# Shaping a nanobody against BamE

The target is outer membrane protein assembly factor BamE, from Bacteroidota: MSYNPNYPFDKEKWLTNKDKRYELSADIIESKMLIGKTKSEIKQLLGDEGNSDNSDYWNYYLGFRSGFAIIDASVLYNEFEDGKAVKIGQRET

The starting binder is a 120-residue nanobody: EVQLVESGGGLVQPGGSLRLSCTTSTSILRFNVLGWYRQAPGKQRELVASIIGQDVLKYADSMKGRFTISRDNARNTVFLEMNNLTTEDTAVYYCNAKRLIGPDEDDDYWGQGTQVTVSS

A model of the two together, with the target as the first chain:
């Protein structure tokens, strides 16, 4: 059983506190707020992280989770089909 | 084919400094994670420092404050500046570049390594 904060998505917190994005990512995934969005719409919501417009697989830094000895960063991944997000999840780097 | 070429290793006295370079054969912007690892004889390879994305830096606890990782996108190069070296820093240092291409799938590239020897 692990402790993992799960706060509602907040664009201001997302943009200003990159090391704590892991506190927001579960809401992003569970609400499906990005599913069906275009690359441009996702950049408007989450910012420009330097992901290529030619890539159908994007990553956003989430930080290092607290409560355990975590040595790798986590990212929010976005998979696109036909220019729209179809799969959103979290993985370690 | 992606190639990583390390340089800058060598013999140095304790307390000394070295700067390692790793040049990629393709644009460095293609990679999601860039890093330096090291492996001493008889030990497992361990993370030294990494850059996640463009500007998020991670250091192993024992290296923080002494080592600095940086990147130069125009030259397709990642650097490791190592200061206040001790004999415990003697190892082969490897450059690593990783592209995250799926939820559990990576392209992962390694250089040949460069030897750093700290000897009094």

Residues are numbered sequentially along each chain, without an antibody numbering scheme. The nanobody sits on target strands carrying Tyr57, Asn59, Tyr61, Val75, Tyr77, Glu79 and Arg91, and reaches the target's loop residues Phe64, Ala73 and Thr93. Its three variable loops, CDR1, CDR2 and CDR3, all take part.

Every structure and every effect on binding here is computed, not measured. Each step makes one or two swaps in the parent, the best nanobody so far.

## CDR3 and its neighbors around the target's Arg91 and Thr93

We begin with isoleucine 101 to arginine, in CDR3, where the isoleucine only grazes the target's Tyr57. The variant is predicted to engage BamE about as tightly as the parent, which stays. Arginine makes the same faint contact, so this position probably has room for very different side chains.

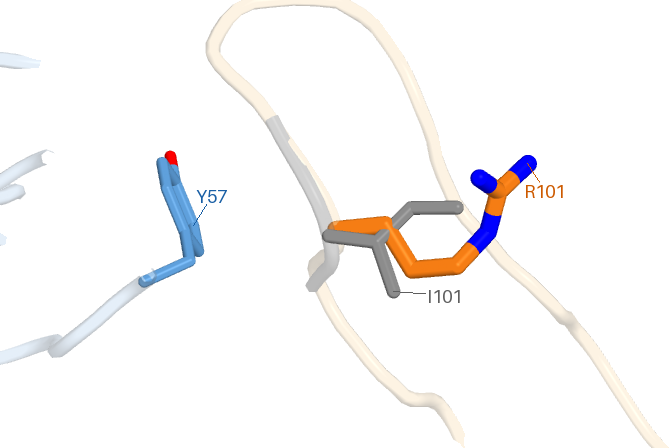
Isoleucine 101 to arginine beside the target's Tyr57, with the old side chain gray, the new one orange and target residues blue. Here and below, any dashes link polar atoms that lie close in one sampled model; the text follows the consensus of the predictions, so the two can differ.

Step 2 is valine 33 to isoleucine, at a CDR1 residue resting against the target's Thr93. The modeled complex suggests little change in binding, and the parent stays. Isoleucine keeps that contact. Elsewhere, the binder's Tyr37, Leu47 and Lys98 gain contacts with the target's Ile71, Phe64 and Asp72, respectively, without a clear predicted benefit.

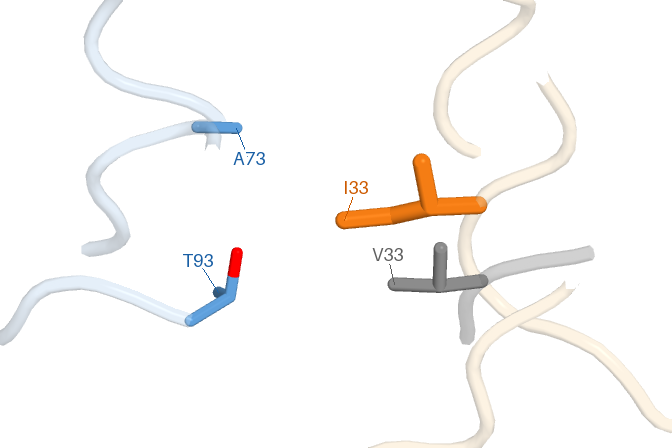
Valine 33 to isoleucine, with the target's Ala73 and Thr93.

Step 3 pairs leucine 100 to tyrosine with aspartate 106 to glutamate, both in CDR3. The leucine nestles against the target's Asn59, Val75 and Arg91, and the aspartate forms a salt bridge with that arginine. The pair is predicted to weaken binding greatly and is dropped. No reliable complex emerges. Tyrosine may be too bulky, or glutamate's extra length may misplace the charge.

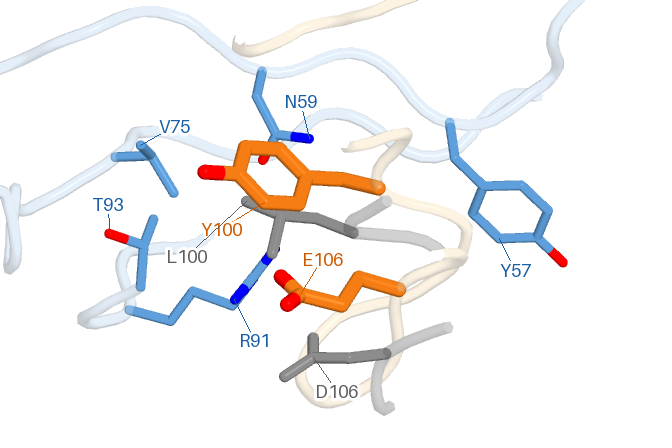
Leucine 100 to tyrosine and aspartate 106 to glutamate, with the target's Tyr57, Asn59, Val75, Arg91 and Thr93.

Step 4 changes the same packed residue alone: leucine 100 to valine. Our calculations indicate that this strongly disfavors complex formation, so leucine stays. The binder's placement becomes uncertain. Valine is also hydrophobic but is shorter and branches next to the backbone, which suggests that shape matters here.

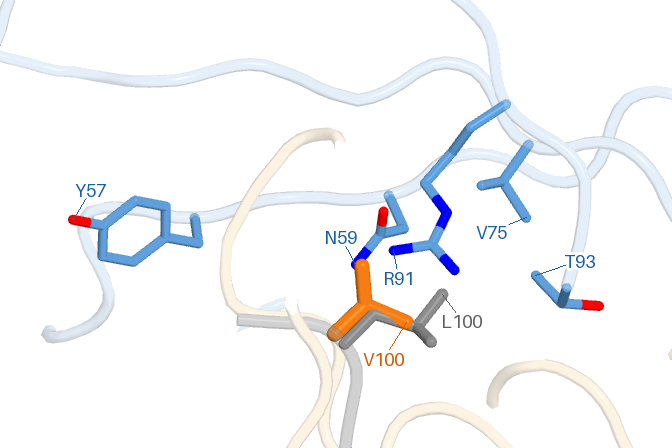
Leucine 100 to valine, with the target's Tyr57, Asn59, Val75, Arg91 and Thr93.

Step 5 combines valine 33 to alanine with isoleucine 52 to leucine. The valine meets the target's Thr93, while the isoleucine, in CDR2, lies against its Tyr61 and Ala73. The predicted effect is very unfavorable, and neither swap is kept. With no dependable structure, we cannot tell whether shrinking one contact or reshaping the other matters more.

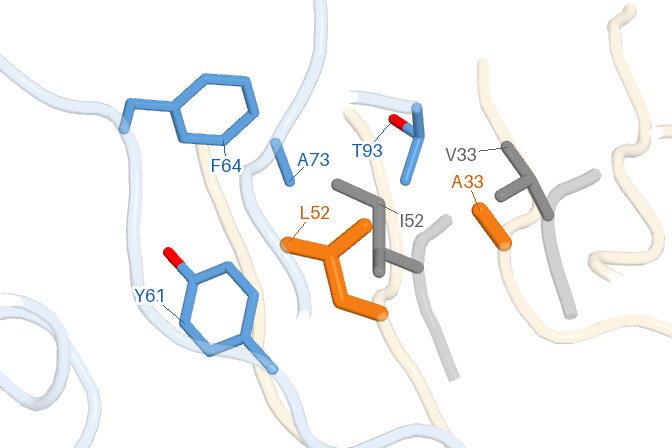
Valine 33 to alanine and isoleucine 52 to leucine, with the target's Tyr61, Phe64, Ala73 and Thr93.

Step 6 makes leucine 100 to serine and aspartate 106 to arginine, at two residues that meet the target's Arg91. This binder is expected to hold the target far less tightly, and the parent stays. The model finds no convincing arrangement. Serine gives up hydrophobic bulk and arginine brings like charges together, so either could be responsible.

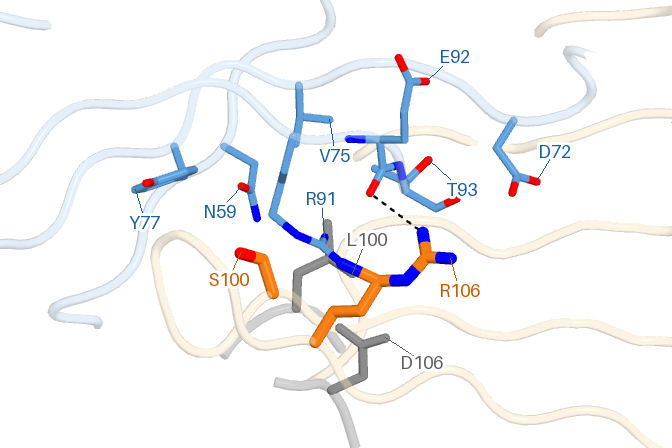
Leucine 100 to serine and aspartate 106 to arginine, with the target's Asn59, Asp72, Val75, Tyr77, Arg91, Glu92 and Thr93.

## CDR2 and the tip of CDR3

Step 7 is valine 56 to isoleucine, at a CDR2 residue leaning on the target's Tyr61. The modeled complex suggests essentially unchanged binding, so valine stays. Isoleucine leans on the same ring, and its extra carbon apparently adds little.

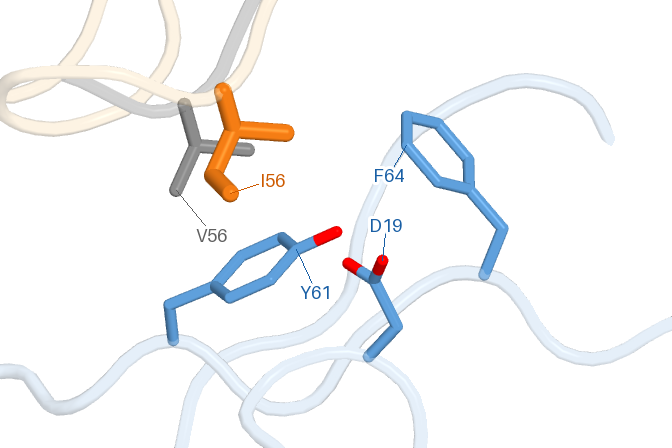
Valine 56 to isoleucine, with the target's Asp19, Tyr61 and Phe64.

Step 8 joins lysine 58 to phenylalanine with aspartate 106 to tryptophan. The CDR2 lysine lies against the target's Phe64, and the aspartate pairs with its Arg91. Binding is predicted to weaken sharply, and both swaps are discarded. The complex is too uncertain to inspect, but losing the salt bridge or accommodating two large rings could be costly.

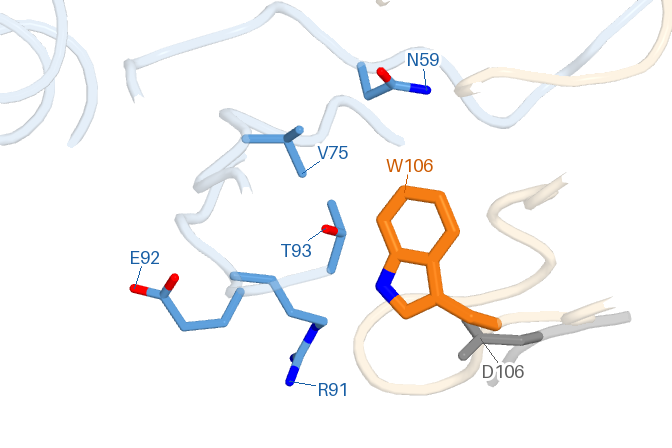
Aspartate 106 to tryptophan, with the target's Asn59, Val75, Arg91, Glu92 and Thr93.

Step 9 is glycine 102 to threonine, where the CDR3 backbone hydrogen bonds to the target's Tyr57 and Arg91. The calculations come out heavily against complex formation, so glycine stays. No trustworthy pose remains. Glycine permits tight turns and close approaches that a branched side chain may obstruct.

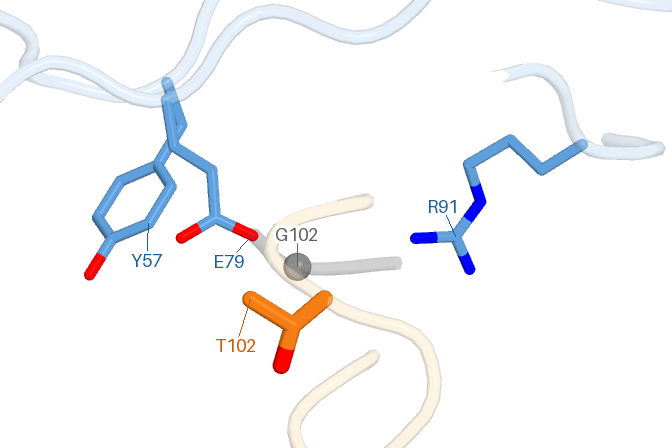
Glycine 102 to threonine, with the target's Tyr57, Glu79 and Arg91.

Step 10 pairs valine 33 to threonine with glutamate 105 to aspartate. The valine touches the target's Thr93, while the CDR3 glutamate only brushes its Arg91. The computed effect is strongly unfavorable, and the pair is dropped. The binder has no well-defined position. A hydroxyl may suit the valine's contact poorly, though this step cannot separate the swaps.

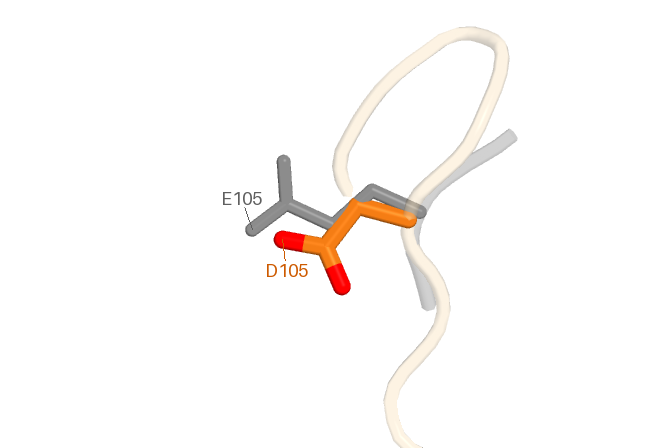
Glutamate 105 to aspartate, with no target residue close enough to be drawn.

Step 11 is isoleucine 101 to valine, again at the glancing contact with the target's Tyr57. The variant is predicted to bind about as tightly as the parent, which stays. Valine also just skims the ring, consistent with a permissive position.

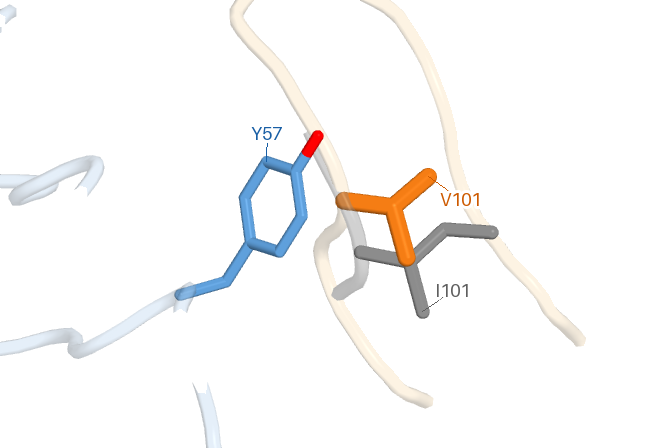
Isoleucine 101 to valine, beside the target's Tyr57.

Step 12 combines isoleucine 52 to arginine with leucine 100 to valine. The isoleucine contacts the target's Tyr61 and Ala73, and the leucine its Asn59, Val75 and Arg91. Modeling suggests much looser binding, and the parent stays. No credible complex forms. Val100 did this alone, so we learn little about Arg52.

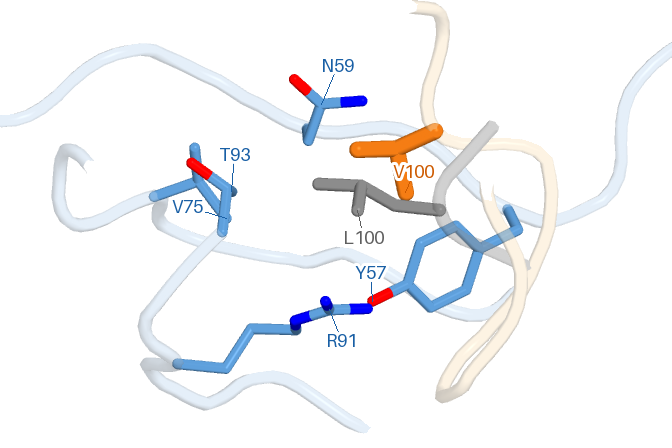
Leucine 100 to valine, with the target's Tyr57, Asn59, Val75, Arg91 and Thr93.

## The target's three aromatics: Tyr57, Tyr61 and Phe64

Step 13 makes glycine 53 to asparagine and lysine 58 to serine, both in CDR2. The glycine has no consistent partner, and the lysine rests on the target's Phe64. The pair is predicted to strengthen binding and becomes the new parent.

The nanobody shifts. Its Asn53 hydrogen bonds to the target's backbone at Glu49 and Asn59, while its Ser58 sits against the target's Tyr61 and hydrogen bonds to it. The binder's Tyr37 bonds to the target's Asp72, Leu47 takes up Phe64, and Val56 reaches Glu49, although Leu100 leaves Asn59. Compact polar side chains plausibly allow a better fit, but neither swap can claim the gain alone.

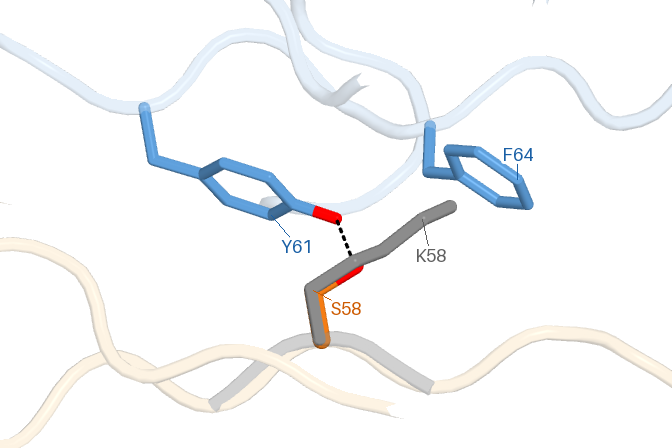
Lysine 58 to serine, with the target's Tyr61 and Phe64 and the old binder laid onto the new pose.

Step 14 brings together isoleucine 101 to arginine and glutamate 105 to aspartate. The isoleucine grazes the target's Tyr57, and the glutamate now makes a backbone hydrogen bond to its Arg91. Our calculations indicate that the pair favors complex formation, and both carry forward.

Arg101 and Asp105 touch those partners only lightly. The binder's Ala60 gains the target's Phe64, while its Pro103 loses Glu79. These contacts do not readily explain the improvement.

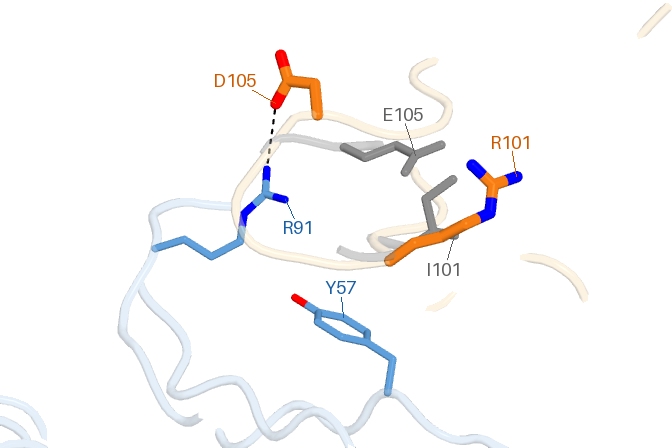
Isoleucine 101 to arginine and glutamate 105 to aspartate, with the target's Tyr57 and Arg91.

Step 15 pairs valine 33 to isoleucine with tyrosine 59 to arginine. The valine meets the target's Thr93, and the CDR2 tyrosine lightly touches its Phe64. The predicted effect is very unfavorable, so the parent stays.

Ile33 keeps its contact, Arg59 settles against Phe64, and the binder's Pro103 gains the target's Tyr57 and Glu79. However, the binder loses its Asn53 bond to Glu49, its Ser58 bond to Tyr61 and its Ala60 contact with Phe64. Arg59 may disturb this network, since Ile33 was neutral earlier, though on a different parent.

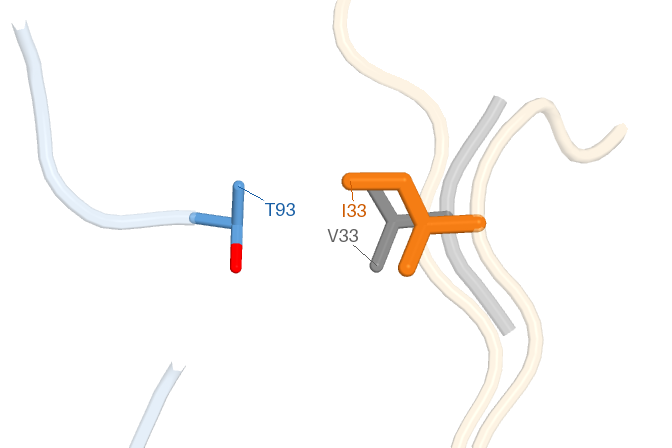
Valine 33 to isoleucine, beside the target's Thr93.

## Around the target's Glu79 and Tyr61

Step 16 makes glycine 102 to leucine and aspartate 104 to asparagine. The glycine backbone bonds to the target's Tyr57 and Arg91, which the aspartate only skims. This binder is predicted to engage less tightly and is set aside. Leu102 presses against the target's Tyr57 and Glu79 without those bonds, Asn104 has no stable partner, and the binder's Pro103 loses the target's Tyr77. The added bulk may displace the loop tip.

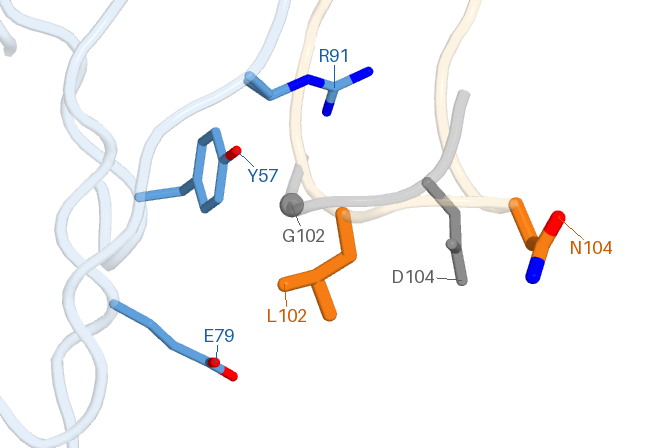
Glycine 102 to leucine and aspartate 104 to asparagine, with the target's Tyr57, Glu79 and Arg91.

Step 17 combines serine 58 to phenylalanine with glycine 102 to valine, at residues that hydrogen bond to the target's Tyr61 and to its Tyr57 and Arg91, respectively. The modeled complex suggests far looser binding, and the parent stays.

Phe58 moves onto the target's Phe64, and Val102 lies against its Tyr57 and Glu79. The binder also loses Leu47 and Ala60 contacts, plus a salt bridge from its Lys64 to the target's Asp19. Both swaps trade hydrogen bonds for packing, apparently a poor exchange here.

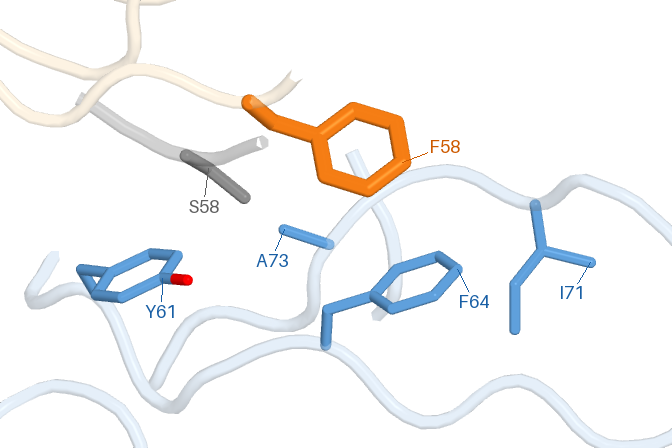
Serine 58 to phenylalanine, with the target's Tyr61, Phe64, Ile71 and Ala73.

Step 18 is proline 103 to alanine, at a CDR3 residue resting on the target's Tyr77. The swap is predicted to strengthen binding greatly and is kept.

Alanine holds that contact and adds backbone hydrogen bonds to the target's Glu79 and Arg91. The binder's Arg101 now lies firmly on the target's Tyr57 and its Asn53 reaches Gly50, though Gly102 loses its bond to Tyr57. Proline has no backbone NH and restricts the chain, so alanine probably helps by supplying a donor and letting the loop settle.

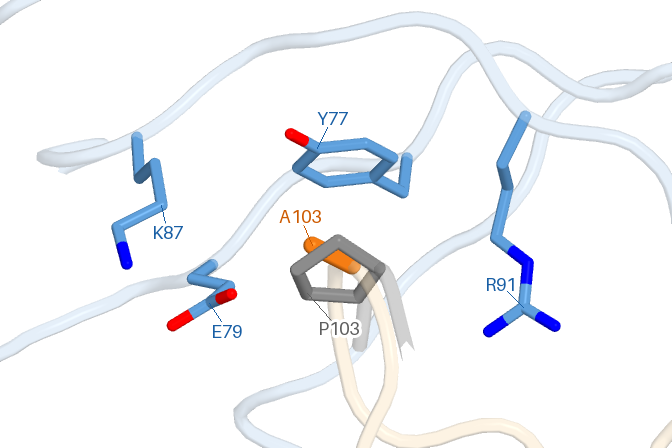
Proline 103 to alanine, with the target's Tyr77, Glu79, Lys87 and Arg91.

## What BamE wants from a binder

The best design carries Asn53, Ser58, Arg101, Ala103 and Asp105. It is predicted to bind far better than the start, with a confidently modeled interface: EVQLVESGGGLVQPGGSLRLSCTTSTSILRFNVLGWYRQAPGKQRELVASIINQDVLSYADSMKGRFTISRDNARNTVFLEMNNLTTEDTAVYYCNAKRLRGADDDDDYWGQGTQVTVSS

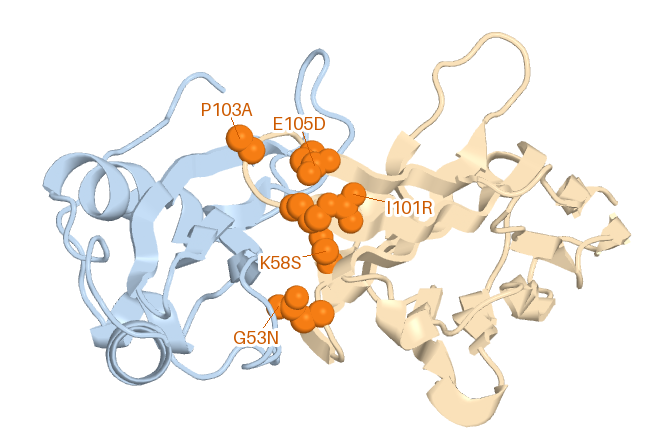
The whole final complex, with the target pale blue, the binder pale orange and side chains that differ from the start as orange spheres.

The predictions favor a CDR3 built around the target's Arg91. That means leucine at binder position 100 for packing, glycine at 102 and alanine at 103 for backbone hydrogen bonds, and aspartate at 106 for the salt bridge, although 106 was never changed alone. Position 101 tolerates several side chains, with arginine ending up on the target's Tyr57.

In CDR2, they favor the compact polar pair Asn53 and Ser58, with aliphatic residues at 52 and 56 against the target's Tyr61. Binder Val33 covers the target's Thr93, while the framework's Tyr37, Leu47 and Ala60 engage the target's loop residues Phe64, Asp72 and Ala73.

They argue against valine at 100, added bulk at 102 and proline at 103. Phenylalanine at 58, arginine at 59, and alanine or threonine at 33 also look risky, though each appears only in paired swaps. Overall, the models favor preserving hydrogen bonds and a close fit over adding hydrophobic bulk.